Editing a minibinder against an Imm50 family immunity protein

The target is an Imm50 family immunity protein from an unclassified Clostridium, possibly a single domain of it.

Target sequence: MFTWYDCLDNNKFLITLYNSVPMLGEVQITKLAISDSGNRITIAFKMPFYPESPPKKWKERNYNSAMLELDFFAISMLNINANTNYYIGNIEIKRTENQLIDITISGNINVQFQAESGLIQSVEGYILRSE

Starting minibinder: RDADFRKIESAMRYFFKEGQLPDRLLERLGVEIVKVESPTTVYFRYEGQLYRAYLDEDGEPEIEPV

Computed backbone of the complex, before any changes:
């Protein structure tokens, strides 16, 4: 069984944090950036829930949330449509027949692009304060 | 070929800034990392030719055959 992170580099730490890495449904997207003249897209988002197996340092810091930052390279077919802020969406990442990666976000922001590769740039704990 | 070098340059720029090589991208391009000499200098082989990637004086990545 393949999951959204299987096609991404640097995914081992993420796997250790959860009994089962959650699907990315209705996640809050905190960053969407296009850089390197359109050759790189960065997506950052809050995980749906805090890890069941956090590192000791996260426990010591009383973290209650995890944020991921993903970087994608060699971008094509980029479409972005949003008419509001505070983005929430479903993120789908899957490998295509041509060994490309197909990325879609569906929600109050809609994003679609293909990439030749992607990696998990960081998995960081933090404190999400009650509003 | 020129498209490949734009992607290789993108990969090197990412490495020089973030400290991580996008390994699957380099593999798809047929790029073999020969040596990471420093955080800002990498030697790689592409289509049999050895290249050096480095940050120039302006902080821009440069790629030259060796």
């Amino acid at each position: 069984m393949f999951t959204w992170y299987d096609c991404l580099d640097n995914n081992k730490f993420l796997i250790t944090l959860y009994n089962s890495v959650p699907m990315l449904g209705e996640v809050q997207i905190t960053k969407l950036a296009i850089s390197d003249s359109g050759n790189r897209i960065t997506i950052a988002f809050k995980m749906p829930f805090y890890p069941e197996s956090p590192p000791k340092k996260w426990k010591e810091r009383n973290y209650n949330s995890a944020m991921l930052e993903l970087d994608f390279f060699a971008i094509s077919m980029l479409n972005i449509n949003a008419n509001t802020n505070y983005y929430i969406g479903n993120i789908e990442i899957k490998r295509t027949e041509n060994q490309l990666i197909d990325i879609t976000i569906s929600g109050n922001i809609n994003v679609q692009f293909q990439a030749e590769s992607g990696l998990i740039q960081s998995v960081e704990g933090y404190i999400l304060r009650s509003e | 070929r020129d498209a490949d070098f734009r992607k290789i340059e993108s990969a090197m720029r990412y490495f020089f800034k973030e400290g991580q090589l996008p390994d699957r991208l380099l593999e798809r391009l047929g790029v073999e990392i020969v040596k990471v000499e420093s955080p800002t200098t990498v030697y790689f082989r592409y289509e049999g030719q050895l290249y050096r990637a480095y940050l120039d004086e302006d902080g821009e990545p440069e790629i030259e055959p060796v």

All structures and outcomes here are computed predictions, and none has been checked by experiment.

1. Problem: The starting minibinder is the first working design. What does K17E+L25I, in its first and second helices, do? Solution: Predicted affinity falls. Before the edits, binder Lys17 lies near the target's like-charged Arg40, and Leu25 rests against target Phe73. The mutant has no reliable docked position, so its contacts cannot show which edit is responsible.

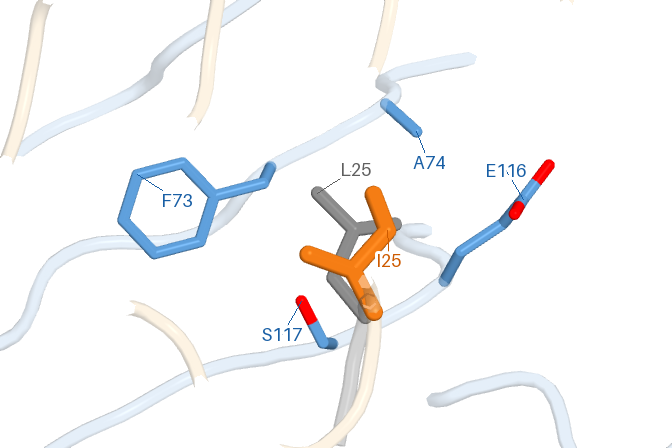
L25I near target Phe73, Ala74, Glu116 and Ser117, with the old side chain gray, the new one orange and target residues blue. Only one of the repeated predictions is pictured each time, with dashes for its possible hydrogen bonds; the description keeps to bonds found in a majority of the models.

2. Problem: How does K7R+E18L, both in the first helix, fare? Solution: It is expected to be a much weaker binder. Binder Lys7 ordinarily lies against target Ala74 and forms a salt bridge with Glu116, while binder Glu18 hydrogen-bonds to target Gln121. Arginine keeps the charge but changes the shape, and leucine cannot make that side-chain bond. With the binding mode now uncertain, either could matter.

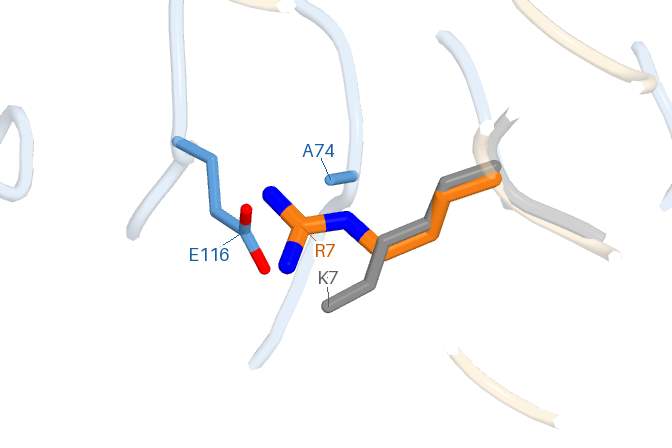
K7R, overlaid on the earlier pose, with target Ala74 and Glu116.

3. Problem: What happens with K7Y alone? Solution: The edit is predicted to weaken binding greatly, and the mutant cannot be placed with confidence. Tyrosine replaces a flexible, positive side chain with a bulky, neutral ring. Losing the salt bridge to target Glu116 is a likely cause, though a poor fit beside Ala74 may contribute.

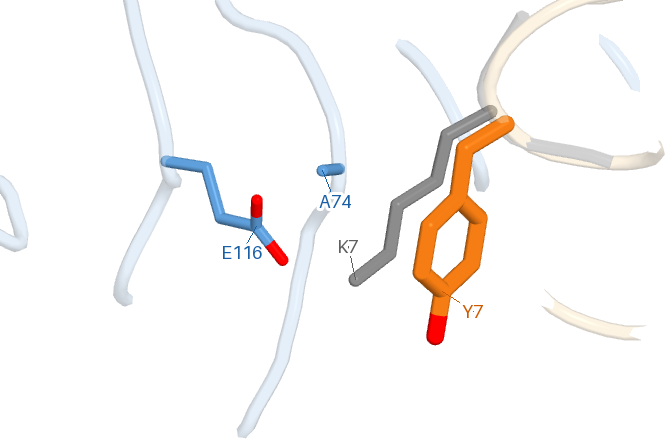
K7Y, overlaid on the earlier pose, with target Ala74 and Glu116.

4. Problem: K7P+Y14R+P22R+R28F spans both helices and the loop between them. What is the effect? Solution: Predicted affinity drops sharply, and no dependable complex emerges. Binder Lys7 and Arg28 both give up the charge that pairs with target Glu116. Binder Tyr14 and Pro22, which sit against target Phe73, become arginines, and a proline may distort the first helix. No single cause can be separated out.

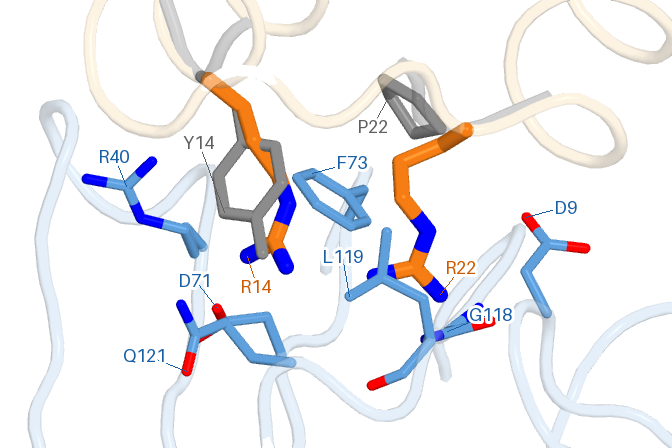
Y14R and P22R, overlaid on the earlier pose, with target Asp9, Arg40, Asp71 and Phe73.

5. Problem: What does K17E do by itself? Solution: It is predicted to strengthen binding. Binder Lys17 placed a positive charge near target Arg40, whereas glutamate forms a salt bridge with it, plausibly turning repulsion into attraction. This points to L25I as the trouble in the first mutant, perhaps because isoleucine branches closer to the backbone. K17E enters the working design.

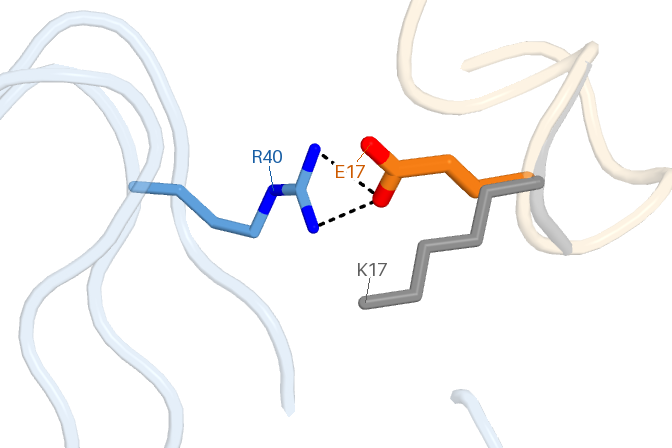
K17E with target Arg40.

6. Problem: How does Q20M, in the loop between the helices, compare with the working design? Solution: Predicted affinity is essentially unchanged. Binder Gln20 hydrogen-bonds to target Asn10 and the backbone of Gln121, while methionine instead nestles against Asn10 and Leu119. Binder Arg24 also loses touch with target Leu8. The new packing seems to offset the losses, and the edit is not kept.

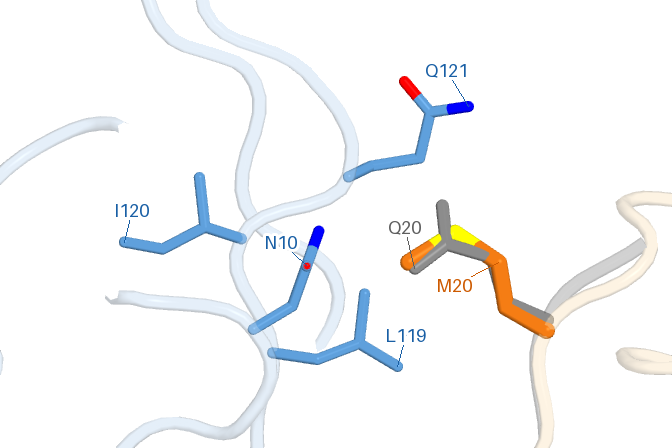
Q20M with target Asn10, Leu119, Ile120 and Gln121.

7. Problem: What follows from R28Y in the second helix? Solution: The result is a large predicted loss. Binder Arg28 lies along target Glu116, pairs with its charge and hydrogen-bonds to the backbone of Gln99. Tyrosine cannot form the salt bridge, and the mutant's placement is unreliable. As with K7Y, a neutral ring appears to be a poor partner for Glu116.

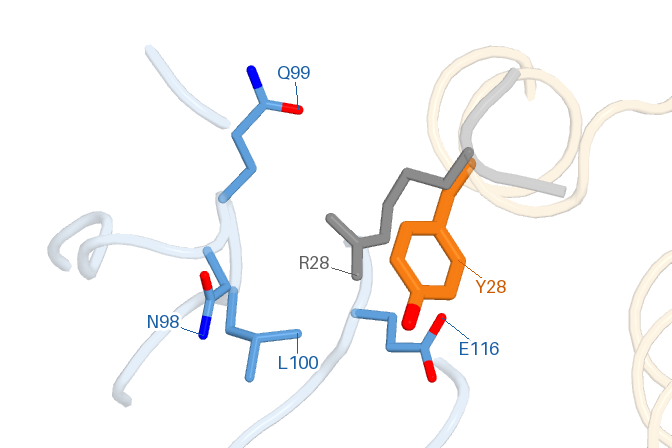
R28Y, overlaid on the earlier pose, with target Asn98, Gln99, Leu100 and Glu116.

8. Problem: How does Y14S+Q20T, in the first helix and the following loop, fare? Solution: Predicted affinity decreases steeply, leaving no trustworthy pose. Binder Tyr14 covers target Arg40, Asp71, Phe73 and Leu119 and hydrogen-bonds to Asp71. Serine is probably too small to fill that space, but threonine may also fall short of the partners of binder Gln20.

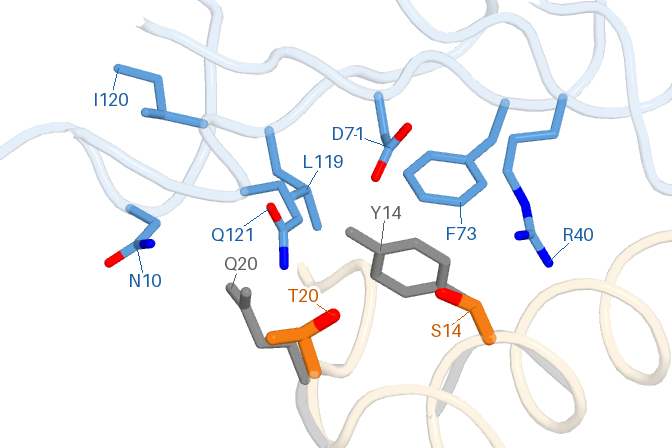
Y14S and Q20T, overlaid on the earlier pose, with target Asn10, Arg40, Asp71, Phe73 and Gln121.

9. Problem: What does E18K+D23N, in the helices on either side of the loop, do? Solution: This is a predicted gain, and both edits join the working design. Binder Lys18 only grazes target Glu69 and Gln121, giving up glutamate's hydrogen bond, and binder Gln20 loses its bond to target Asn10. Binder Asn23 keeps the backbone hydrogen bond to target Asp9. These contacts do not explain the gain, though removing negative charge near Glu69 and Asp9 might.

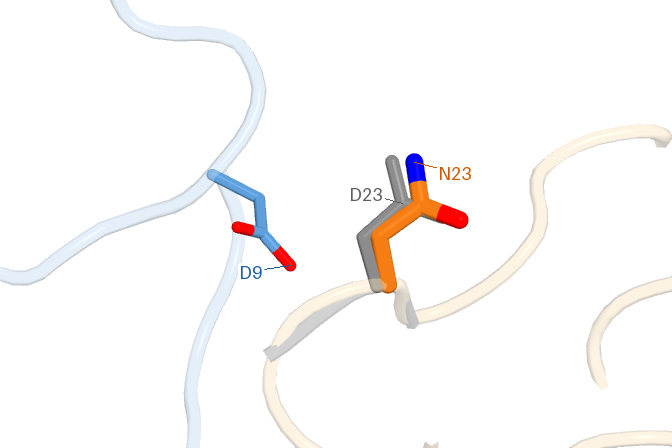
D23N with target Asp9.

10. Problem: What is the effect of E17F+R24N, with an edit in each helix? Solution: The pair is predicted to weaken binding. Binder Phe17 finds no lasting partner, so the salt bridge to target Arg40 is gone. Binder Arg24 reached the backbone of target Asp6, Cys7 and Leu8 and formed a salt bridge with Asp9. The shorter, neutral asparagine contacts only Asp9, through hydrogen bonds and packing. Both losses probably contribute.

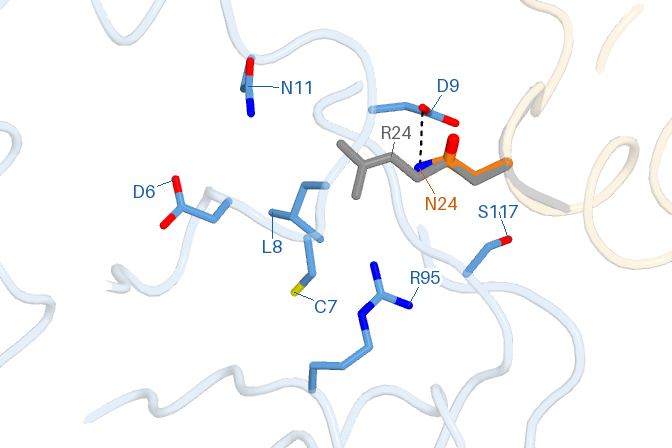
R24N with target Asp6, Cys7, Leu8, Asp9 and Arg95.

11. Problem: How does K7R+Y14A+K18Q+L21M, in the first helix and the loop, compare? Solution: Predicted affinity falls a long way, and the docking is uncertain. Binder Lys18 and Leu21 made only glancing contact, so suspicion rests more on the other edits. Alanine removes the ring that lay on target Phe73, and arginine again alters the side chain beside target Glu116.

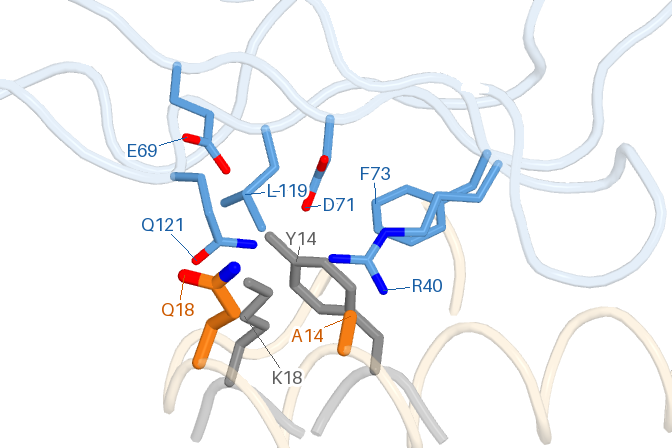
Y14A and K18Q with target Arg40, Glu69, Asp71, Phe73, Leu119 and Gln121.

12. Problem: What happens with Y14F+E17D+P22D+L25F, across both helices and the loop? Solution: A much weaker binder is expected, with no settled pose. Phenylalanine lacks the hydroxyl that binder Tyr14 offers target Asp71, and aspartate has less reach toward target Arg40. Binder Pro22 and Leu25, both against target Phe73, become charged and bulkier respectively. Any of these could be costly.

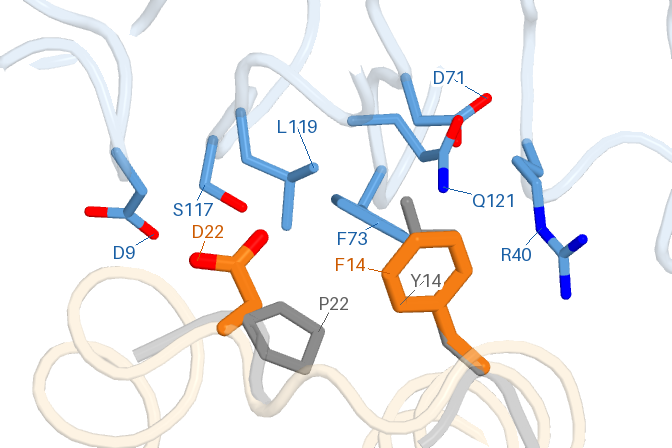
Y14F and P22D, overlaid on the earlier pose, with target Asp9, Arg40, Asp71 and Phe73.

13. Problem: What does K7Q+E17Q+K18N+P22F, in the first helix and the loop, do? Solution: It brings a large predicted loss. Neutral glutamines cannot maintain the salt bridges from binder Lys7 to target Glu116 or from binder Glu17 to target Arg40. Phenylalanine may also crowd target Phe73, where proline fitted. Without a credible pose, these explanations remain tentative.

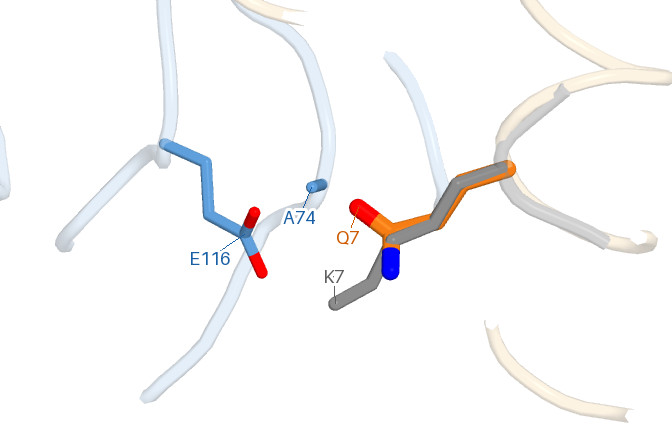
K7Q, overlaid on the earlier pose, with target Ala74 and Glu116.

14. Problem: Q20M+L21F+P61F+I63T alters the loop and the binder's fourth strand. How does it fare? Solution: Predicted affinity rises, and this mutant becomes the working design. Binder Met20 trades a hydrogen bond to the backbone of target Gln121 for packing against Asn10 and Gln121. Binder Lys18 settles onto Gln121, while Arg24 loses contact with target Leu8. Binder Phe21 merely brushes target Leu119, as leucine did, and Phe61 and Thr63 make no persistent target contact. Q20M alone was neutral earlier, so the source of the gain is unclear.

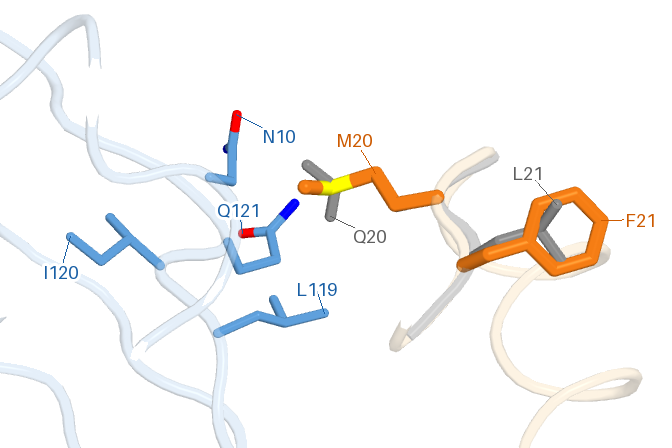
Q20M and L21F with target Asn10, Leu119, Ile120 and Gln121.

15. Problem: What follows from K18L+F21W+N23H+R24L, in and around the loop? Solution: These edits are predicted to weaken binding severely, and the mutant has no convincing placement. Leucine cannot reproduce binder Arg24's salt bridge to target Asp9 or its hydrogen bonds to the backbone of Asp6 and Cys7. That is a plausible cause, though the lost charge at binder position 18 and the larger rings at 21 and 23 could add to it.

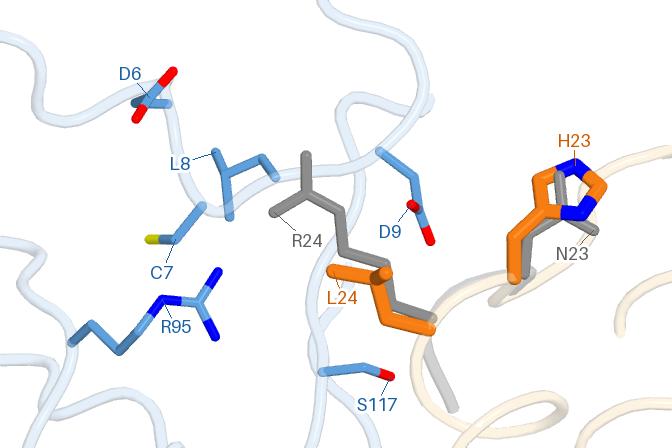
R24L and N23H, overlaid on the earlier pose, with target Asp6, Cys7, Leu8 and Asp9.

16. Problem: How does D2S+A3P+R6V+Y14H, at the binder's N-terminus and in its first helix, compare? Solution: Predicted affinity increases, and all four edits are carried forward. Binder His14 still lies against target Asp71 and Phe73, but hydrogen-bonds to Arg40 and Gln121 instead of Asp71. Binder Lys18 gains salt bridges to target Glu69 and Asp71 and a backbone hydrogen bond to Gln121, perhaps because the smaller ring leaves room. Meanwhile, binder Leu25 eases away from target Phe73, and Arg28 loses its bond to target Gln99. Binder Ser2 and Pro3 make no steady contact and Val6 only skims target Asn39, but they may affect the helix, so histidine cannot take sole credit.

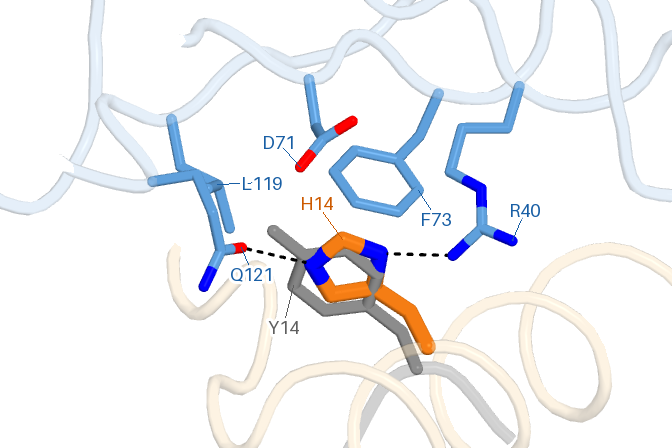
Y14H with target Arg40, Asp71, Phe73, Leu119 and Gln121.

17. Problem: What is the effect of K7A+E17K+R24K+L25A, spread over both helices? Solution: Predicted affinity falls sharply, with no reliable complex, and the working design stands. Alanine removes binder Lys7's charge beside target Glu116, and binder Lys17 again offers a like charge to target Arg40. Lysine at 24 stays positive but lacks arginine's broad hydrogen-bonding group. Binder Leu25 had little target contact left, though alanine could loosen the fold.

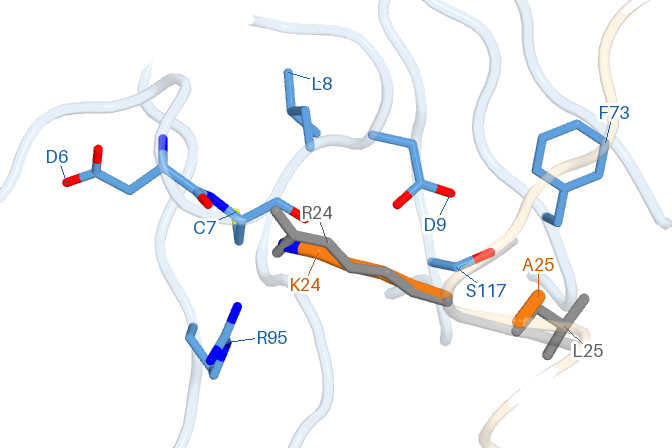
R24K and L25A, overlaid on the earlier pose, with target Asp6, Cys7, Leu8, Asp9 and Phe73.

The best design overall is mutant 16, which is expected to be a far stronger binder than the start and has a confidently modelled interface.

Final minibinder: RSPDFVKIESAMRHFFEKGMFPNRLLERLGVEIVKVESPTTVYFRYEGQLYRAYLDEDGEFETEPV

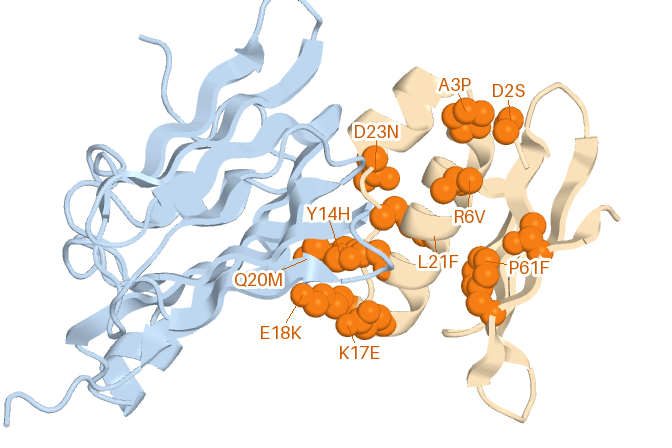
The final complex, with the target pale blue, the binder pale orange and side chains that differ from the start as orange spheres.

For this target, the predictions favor matched charges around a small patch of packing. Binder Lys7 and Arg28 supply positive side chains for target Glu116, and binder Arg24 grips target Asp9 and the backbone before it. Binder Glu17 provides a negative partner for target Arg40, while binder Lys18 reaches target Glu69 and Asp71. Binder Ser10 and Arg13 bond to target Asp36, although neither was varied.

At target Phe73, the models favor a ring that can hydrogen-bond at binder position 14, histidine in the best design, alongside the compact Pro22. Binder Met20 adds packing against target Asn10, Leu119 and Gln121, and neutral Asn23 holds target Asp9 through a backbone bond.

The clearest things to avoid, by these predictions, are tyrosine at binder positions 7 or 28 and lysine at 17. Isoleucine at 25, small residues at 14, and replacements for Pro22 or Arg24 also look unfavorable, though each was tried only alongside other edits.